A minibinder against cytochrome c prime

Target, cytochrome c prime from Pseudomonadota: MRAFSTLAFAAVVATVALPASAQFAKAEDAIKYRQSALSVLGTHFSRLGAMANGKMPFDAKSAQESAEVVAFMSKLPWAGFGAGTEGGKAKPEVWKEQAKFHDLSGKMEAEVVKLNAAAKTGNLDNLKTAFGPAANSCKSCHDSFRNK

Starting minibinder: SEEEIRREELKDFVLENKEEFKEIGFDATMTVYGDAEEKKENLEDEGLSEEELDEFMEEDAVDLFSEKIKEEFGIEFSREEIKILQENGYKLL

In silico complex, binder last:
């Protein structure tokens, strides 16, 4: 008599720990969310830059619309940086230096609000004056927190 | 002409790599303008006019664009080729 050993497939249920931020089921979803939000923000910010530096004709209505998008979208990416969402081009410092990260993101939000106010005037010189500080706030965060 | 053929090749390269060129354009814009206050202070101490400061910033943007393209694609283009790539990159916006 041959004894059949039944190999029970014990399904190893690896419980995937959800990130501390419950907004996203997986880290990959949070990364995609913040990358998508920053892509939209970046496209409109770059259009404002092109108008400010003379690479694109200045159009007051287009500048107003893009500045509104930048100001609105500037609030969205941060939800995608919760605990356990390491990845993409984000440096580990985002999660190690959270006070600095929130300080710089808050400063960026404030500068793009001023950029939006400048764009609403319909005056190219006002747009140019506000664009530099807004760009500096973007660069400051990227220098500290974005991989190259 | 040979020059026209090259220009079309560079335009096609931009169109084949749209997302990379949008990101490169954003990074270059952010860096050039993000540094502008400090650079203007240093260059104003040297006595440059507003027009000279704008020209310096434009050339700095070309240099930075070249650096980012080399980082992304491993390709070193001539300065004139970079200007063509940059021009077509702005058209993606």
């Amino acid at each position: 008599m041959r004894a059949f050993s039944t190999l029970a497939f014990a399904a190893v249920v690896a419980t995937v720990a959800l990130p501390a931020s419950a907004q996203f089921a997986k880290a990959e979803d949070a990364i995609k969310y913040r990358q998508s939000a920053l892509s939209v923000l970046g496209t409109h910010f770059s259009r404002l830059g092109a108008m400010a530096n003379g690479k694109m004709p200045f159009d007051a209505k287009s500048a107003q619309e893009s500045a509104e998008v930048v100001a609105f979208m500037s609030k969205l990416p941060w939800a995608g940086f919760g605990a356990g969402t390491e990845g993409g081009k984000a440096k580990p410092e985002v999660w190690k230096e959270q006070a600095k990260f929130h300080d710089l993101s808050g400063k960026m939000e404030a500068e793009v609000v001023k950029l939006n106010a400048a764009a609403k005037t319909g005056n190219l010189d006002n747009l140019k004056t506000a664009f530099g500080p807004a760009a500096n706030s973007c660069k400051s965060c990227h220098d500290s927190f974005r991989n190259k | 002409s040979e020059e026209e053929i090259r220009r079309e090749e560079l335009k096609d390269f931009v169109l084949e790599n749209k997302e990379e060129f949008k990101e490169i354009g954003f990074d270059a814009t952010m860096t050039v303008y993000g540094d502008a206050e400090e650079k203007k202070e240093n260059l104003e101490d040297e006595g440059l006019s507003e027009e000279e400061l704008d020209e310096f910033m434009e050339e700095d943007a070309v240099d930075l664009f070249s650096e980012k393209i080399k980082e992304e694609f491993g390709i070193e283009f001539s300065r004139e080729e970079i200007k063509i790539l940059q021009e077509n990159g702005y058209k993606l916006l």

All structures and binding outcomes here are computed predictions, not experimental measurements.

1. E71N/L93F was strongly disfavored by the calculation relative to the starting design, the initial baseline. In the binder, Glu71 on helix 3 had formed a salt bridge with target Lys148, while the terminal Leu93 lay against target Ser46, Arg47 and Met56. The variant could not be placed reliably, leaving each edit's part unknown.

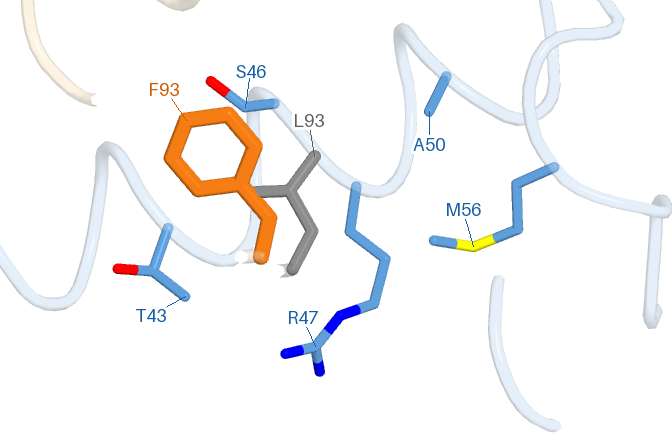
L93F near target Ser46, Arg47 and Met56, with the old side chain in gray, the new one in orange and target residues in blue. Only one of the repeated predictions is pictured each time, with dashes for its possible hydrogen bonds; the text goes by what most predictions agree on, which may be fewer bonds.

2. M30H/Y90S was predicted to bind far more weakly. Binder Met30, on helix 2, had contacted target Cys138, Lys139 and His142, and binder Tyr90, on helix 4, had covered target Ala50 and Lys55. Both edits may have cost nonpolar packing, but no dependable model emerged to show it.

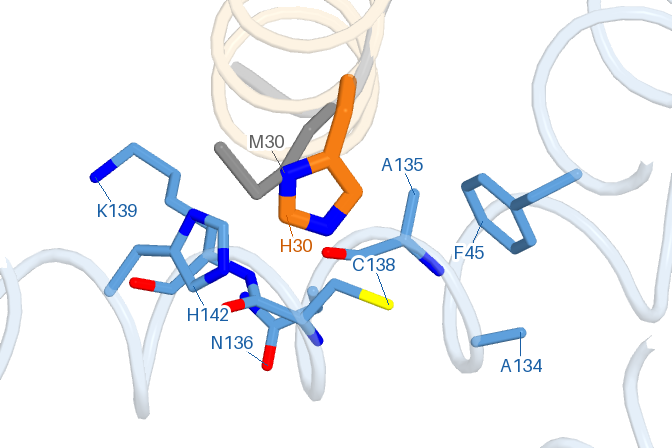
M30H overlaid on the baseline pose, near target Cys138, Lys139 and His142.

3. M30T was predicted to boost binding and became the baseline. Threonine exchanged methionine's contacts for target Phe45 and Ala135, although binder Asp35 lost its salt bridge to target Lys139. A short, branched side chain probably fitted more easily between the helices.

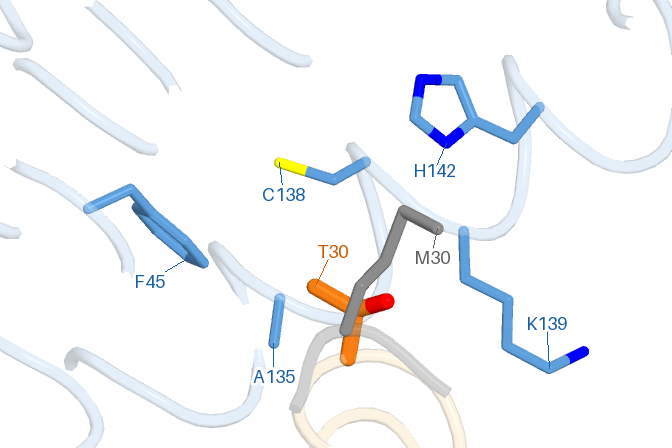
M30T among target Phe45, Ala135, Cys138, Lys139 and His142.

4. T30F/Y33E gave a large predicted loss. No trustworthy complex was obtained, so the explanation is tentative: phenylalanine may have crowded the space beside target Phe45 and Ala135, while glutamate removed the binder ring that had rested on target Asn53.

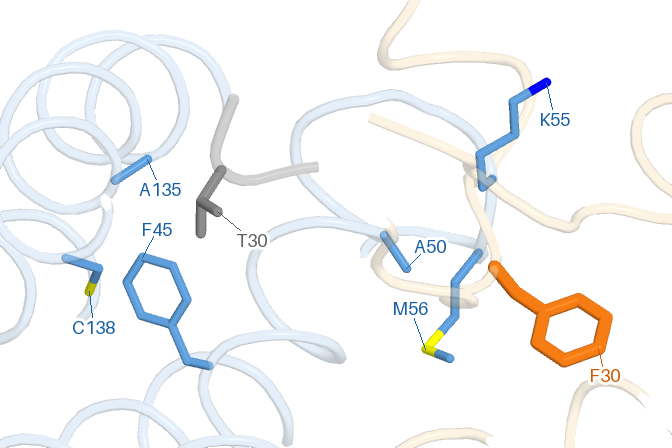
T30F superimposed on the baseline pose, beside target Phe45 and Ala135.

5. With E58Y/L93H, the modelled interface deteriorated sharply. The edits removed the helix 3 carboxylate paired with target Lys55 and the leucine lying against target Ser46 and Arg47. Either could have mattered, but the binder's placement was too uncertain to assign new contacts.

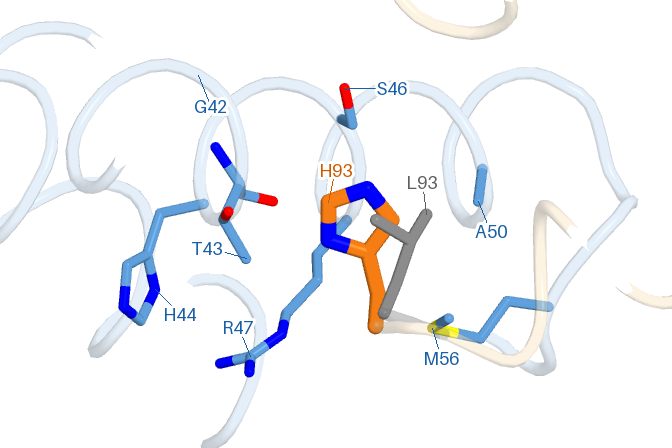
L93H overlaid on the baseline pose, near target Ser46, Arg47 and Met56.

6. K22L/E38D was favored by the calculation, and both helix 2 edits entered the baseline. Binder Lys22 had only grazed target Thr43, and leucine found no lasting partner. Binder Asp38 hydrogen-bonded to target Asn136, which the longer glutamate had not engaged. Binder Asp35 also regained its bridge to target Lys139, and binder Glu37 settled against target Gly132 and Pro133. The contacts suggested better seating of this end of the helix, without separating the two edits.

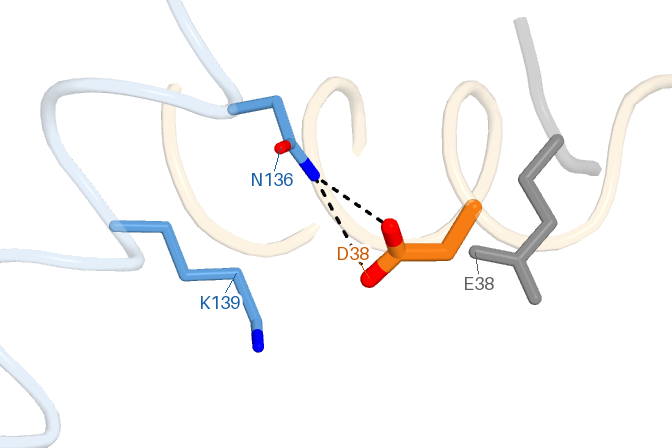
E38D near target Asn136 and Lys139, with the old binder overlaid on the new pose.

7. D27M/E37Q left predicted binding essentially unchanged and was not kept. On binder helix 2, Met27 traded a salt bridge with target Arg146 for packing against that arginine and target His142. Binder Gln37 still touched target Asn136 but left Gly132 and Pro133, and binder Gly34 and Asp38 lost their hydrogen bonds to that asparagine. Gains and losses may have cancelled.

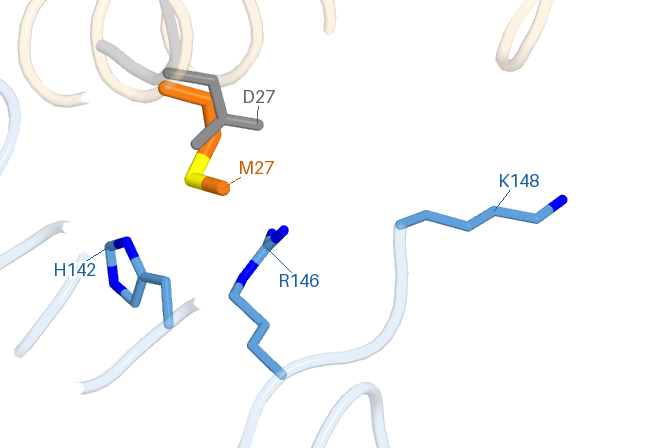
D27M beside target His142, Arg146 and Lys148.

8. D27S/E37Q was predicted to diminish binding. This time binder Gln37 retained the glutamate's contacts, but Ser27 gave up the bridge to target Arg146 with nothing in return. Only position 27 differed from the previous variant, so serine was the poorer choice there, presumably lacking both aspartate's charge and methionine's reach.

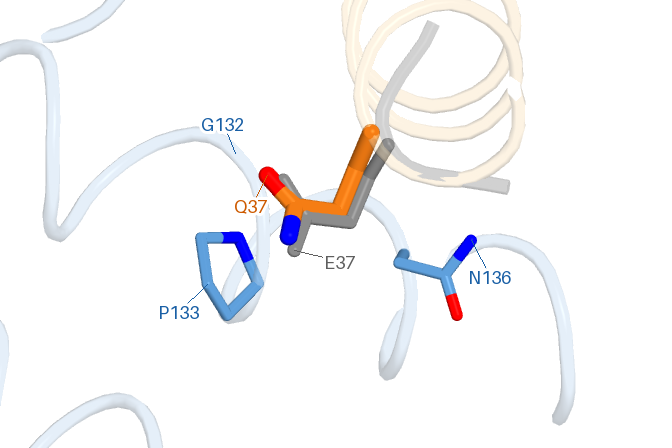
E37Q against target Gly132, Pro133 and Asn136.

9. E58I produced a predicted loss. The salt bridge from binder helix 3 to target Lys55 disappeared, and isoleucine made no persistent contact in its place. This single edit suggested that the charge pair contributed despite lying outside the main binding helix.

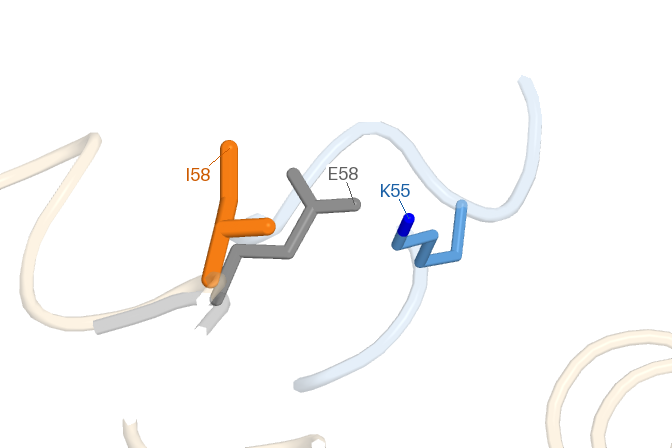
E58I opposite target Lys55.

10. The calculation heavily disfavored Y33F/Y90F. Binder Phe33 still lay against target Asn53, Phe131 and Ala135 and added Ala52, but could not make tyrosine's hydrogen bond to the Asn53 backbone. Binder Phe90 no longer held against target Ala50 and Lys55. Since only two hydroxyls had been removed, at least one appeared to be important.

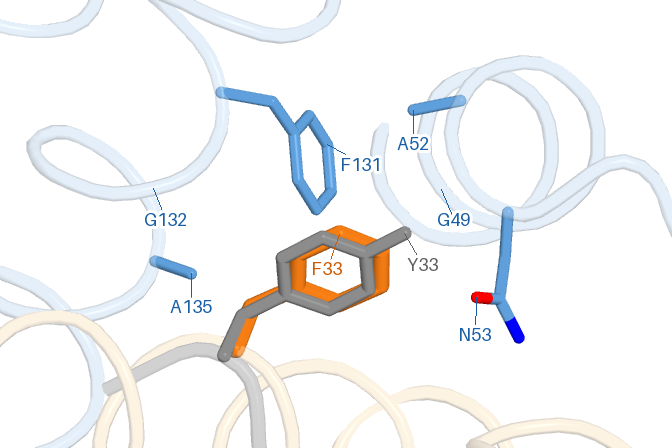
Y33F among target Ala52, Asn53, Phe131 and Ala135.

11. Y33R was predicted to bind more weakly. Arginine still hydrogen-bonded to target Asn53 and ran along Phe131, Gly132 and Ala135, though it no longer packed against the asparagine. A flexible, charged chain was perhaps a poor substitute for a rigid ring on this partly nonpolar surface.

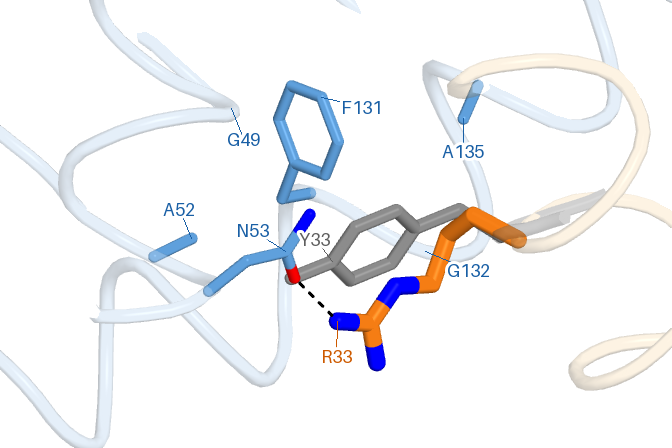
Y33R near target Asn53, Phe131, Gly132 and Ala135.

12. F26A/Y90F brought a severe predicted loss. Binder Phe26, on helix 2, had nestled against target Gly42, Phe45 and His142, where glycine's lack of a side chain plausibly left room for a ring. Alanine could hardly fill that space, but the variant had no reliable pose, and Y90F may have shared the blame.

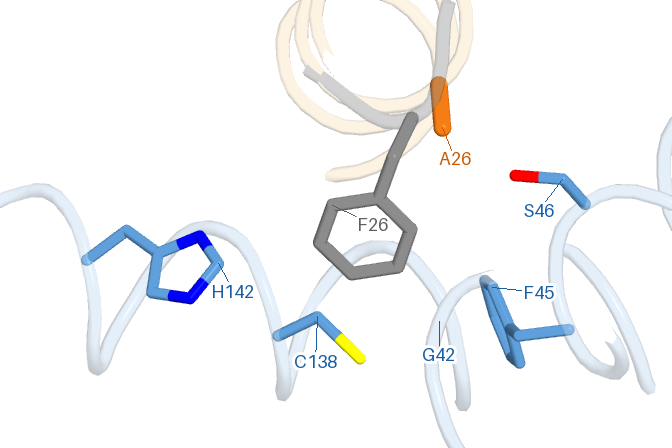
F26A superimposed on the baseline pose, facing target Gly42, Phe45 and His142.

13. With Y33N/L93K, the modelled interface deteriorated greatly. Binder Asn33 kept only target Phe131 and lost the hydrogen bond to target Asn53. Binder Lys93 merely brushed target Arg47, possibly repelled by its like charge. The binder also shifted on the target, consistent with two anchoring points loosening together.

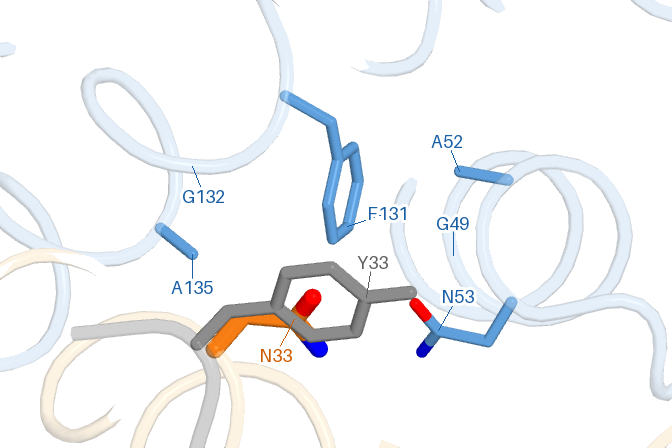
Y33N near target Asn53, Phe131 and Ala135.

14. D35Y was disfavored by the calculation. Tyrosine stayed against target Lys139 but could not form the salt bridge, and binder Gly34 and Asp38 lost their hydrogen bonds to target Asn136. An added contact between binder Thr30 and target Ala135 apparently did not repay the damage to this polar network.

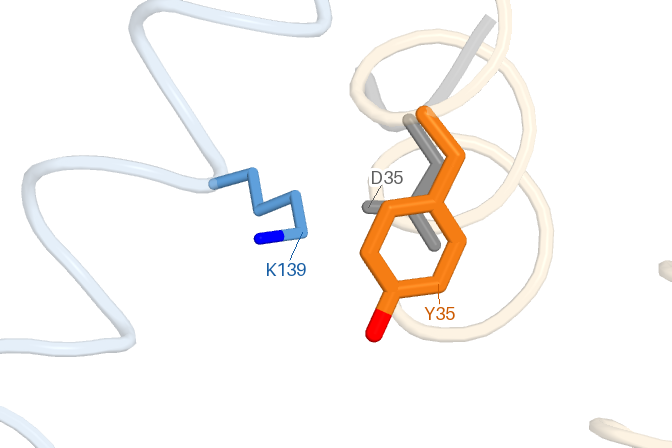
D35Y beside target Lys139.

15. T30L/L93Q was predicted to diminish binding substantially. Binder Leu30 kept target Phe45 and Cys138 and added Ala135 and Lys139, but binder Glu37 and Asp38 disengaged from target Asn136. Binder Gln93 held target Arg47, including the backbone hydrogen bond, while losing Ser46 and Met56. Extra bulk at 30, a more polar terminus or both could have been responsible.

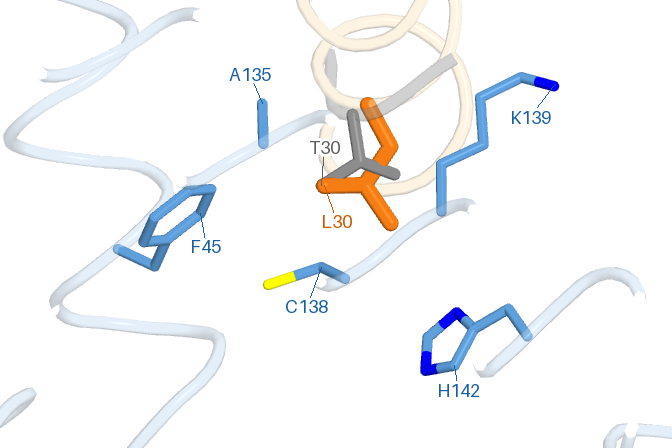
T30L among target Phe45, Ala135, Cys138 and Lys139.

16. E19D/D27M was predicted to bind more tightly and became the baseline. Binder Met27 again lay against target His142 and Arg146, whose flat side-chain groups can suit a flexible thioether. Neither acid at binder position 19, on helix 2, made a sustained target contact. Methionine was the more visible explanation, but it was never tried alone, and an indirect effect of Asp19 remained possible.

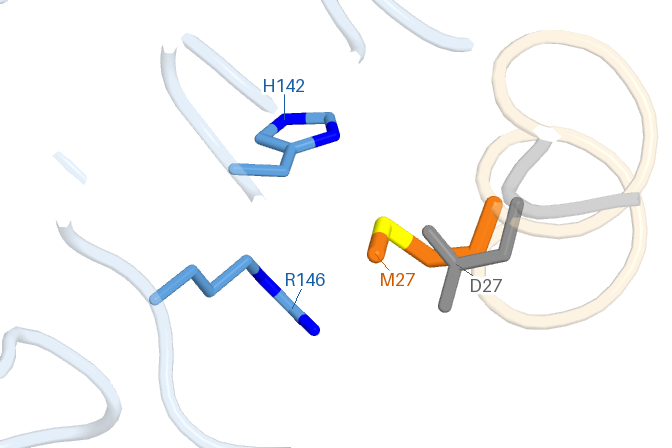
D27M against target His142 and Arg146.

17. Y33F/D38E led to a predicted loss. Binder Phe33 preserved the packing against target Asn53 and Phe131 without the hydrogen bond, and binder Glu38 let go of target Asn136. Binder Leu93 also slipped off target Arg47. The two missing hydrogen bonds offered a likely cause, though their shares could not be separated.

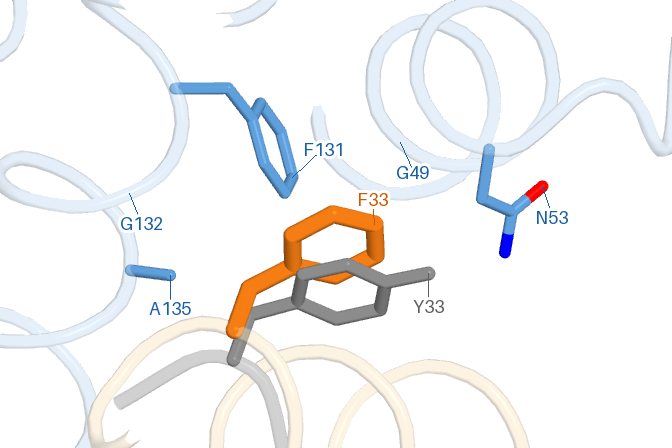
Y33F beside target Asn53 and Phe131.

18. F26M/G34A was predicted to bind much more weakly. Binder Met26 kept target Gly42 but exchanged Phe45 and His142 for Ser46. Binder Ala34 touched target Ala135 and Asn136 without glycine's backbone hydrogen bond. Binder Met27 lost target His142 and Arg146, and binder Thr29 lost target Phe131, suggesting that the missing ring, the added methyl or both had unseated helix 2.

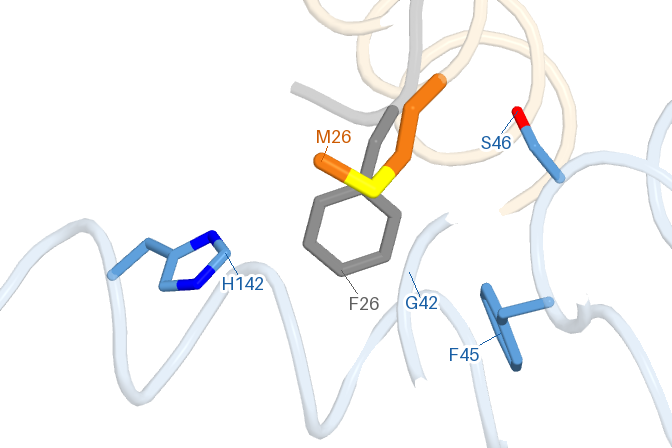
F26M near target Gly42, Phe45, Ser46 and His142.

The best design was variant 16, carrying E19D/K22L/D27M/M30T/E38D. Its interface was modelled with confidence, and it was predicted to bind far more tightly than the start.

Final sequence: SEEEIRREELKDFVLENKDEFLEIGFMATTTVYGDAEDKKENLEDEGLSEEELDEFMEEDAVDLFSEKIKEEFGIEFSREEIKILQENGYKLL

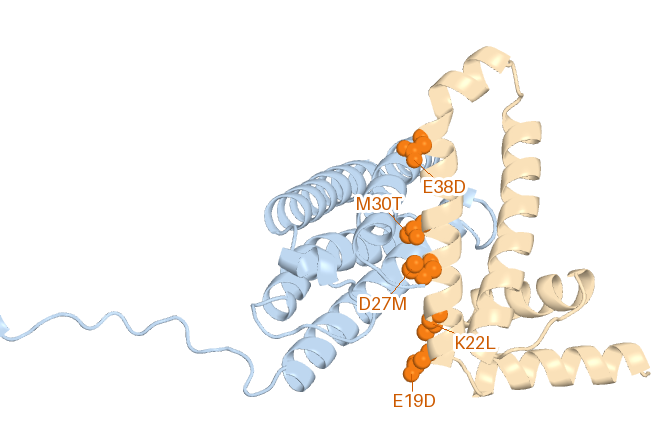
The final complex, with the target in pale blue, the binder in pale orange and side chains changed from the start as orange spheres.

The predictions favored an interface carried by binder helix 2. They preferred aromatic Phe26 against target Gly42, Phe45 and His142, flexible Met27 along target His142 and Arg146, and compact Thr30 beside target Phe45 and Cys138. Binder Tyr33 supplied a ring for target Phe131 and a hydroxyl for target Asn53. Binder Gly34 and Asp38 hydrogen-bonded to target Asn136, while acids at 35 and 58 paired with target Lys139 and Lys55, respectively. Binder Glu23 bridged to target Lys89 and Arg146 but was never varied. Near the binder's terminus, Tyr90 and aliphatic Leu93 covered the target patch around Ser46, Ala50 and Met56.

The calculation most clearly disfavored replacing the acids at binder positions 35 and 58 with hydrophobic residues, or placing arginine at 33 or serine at 27. With less certainty, because the edits came in pairs, it also argued against bulk at 30 or 34, losing the ring at 26, removing the tyrosine hydroxyls at 33 and 90, and polar or aromatic replacements for Leu93.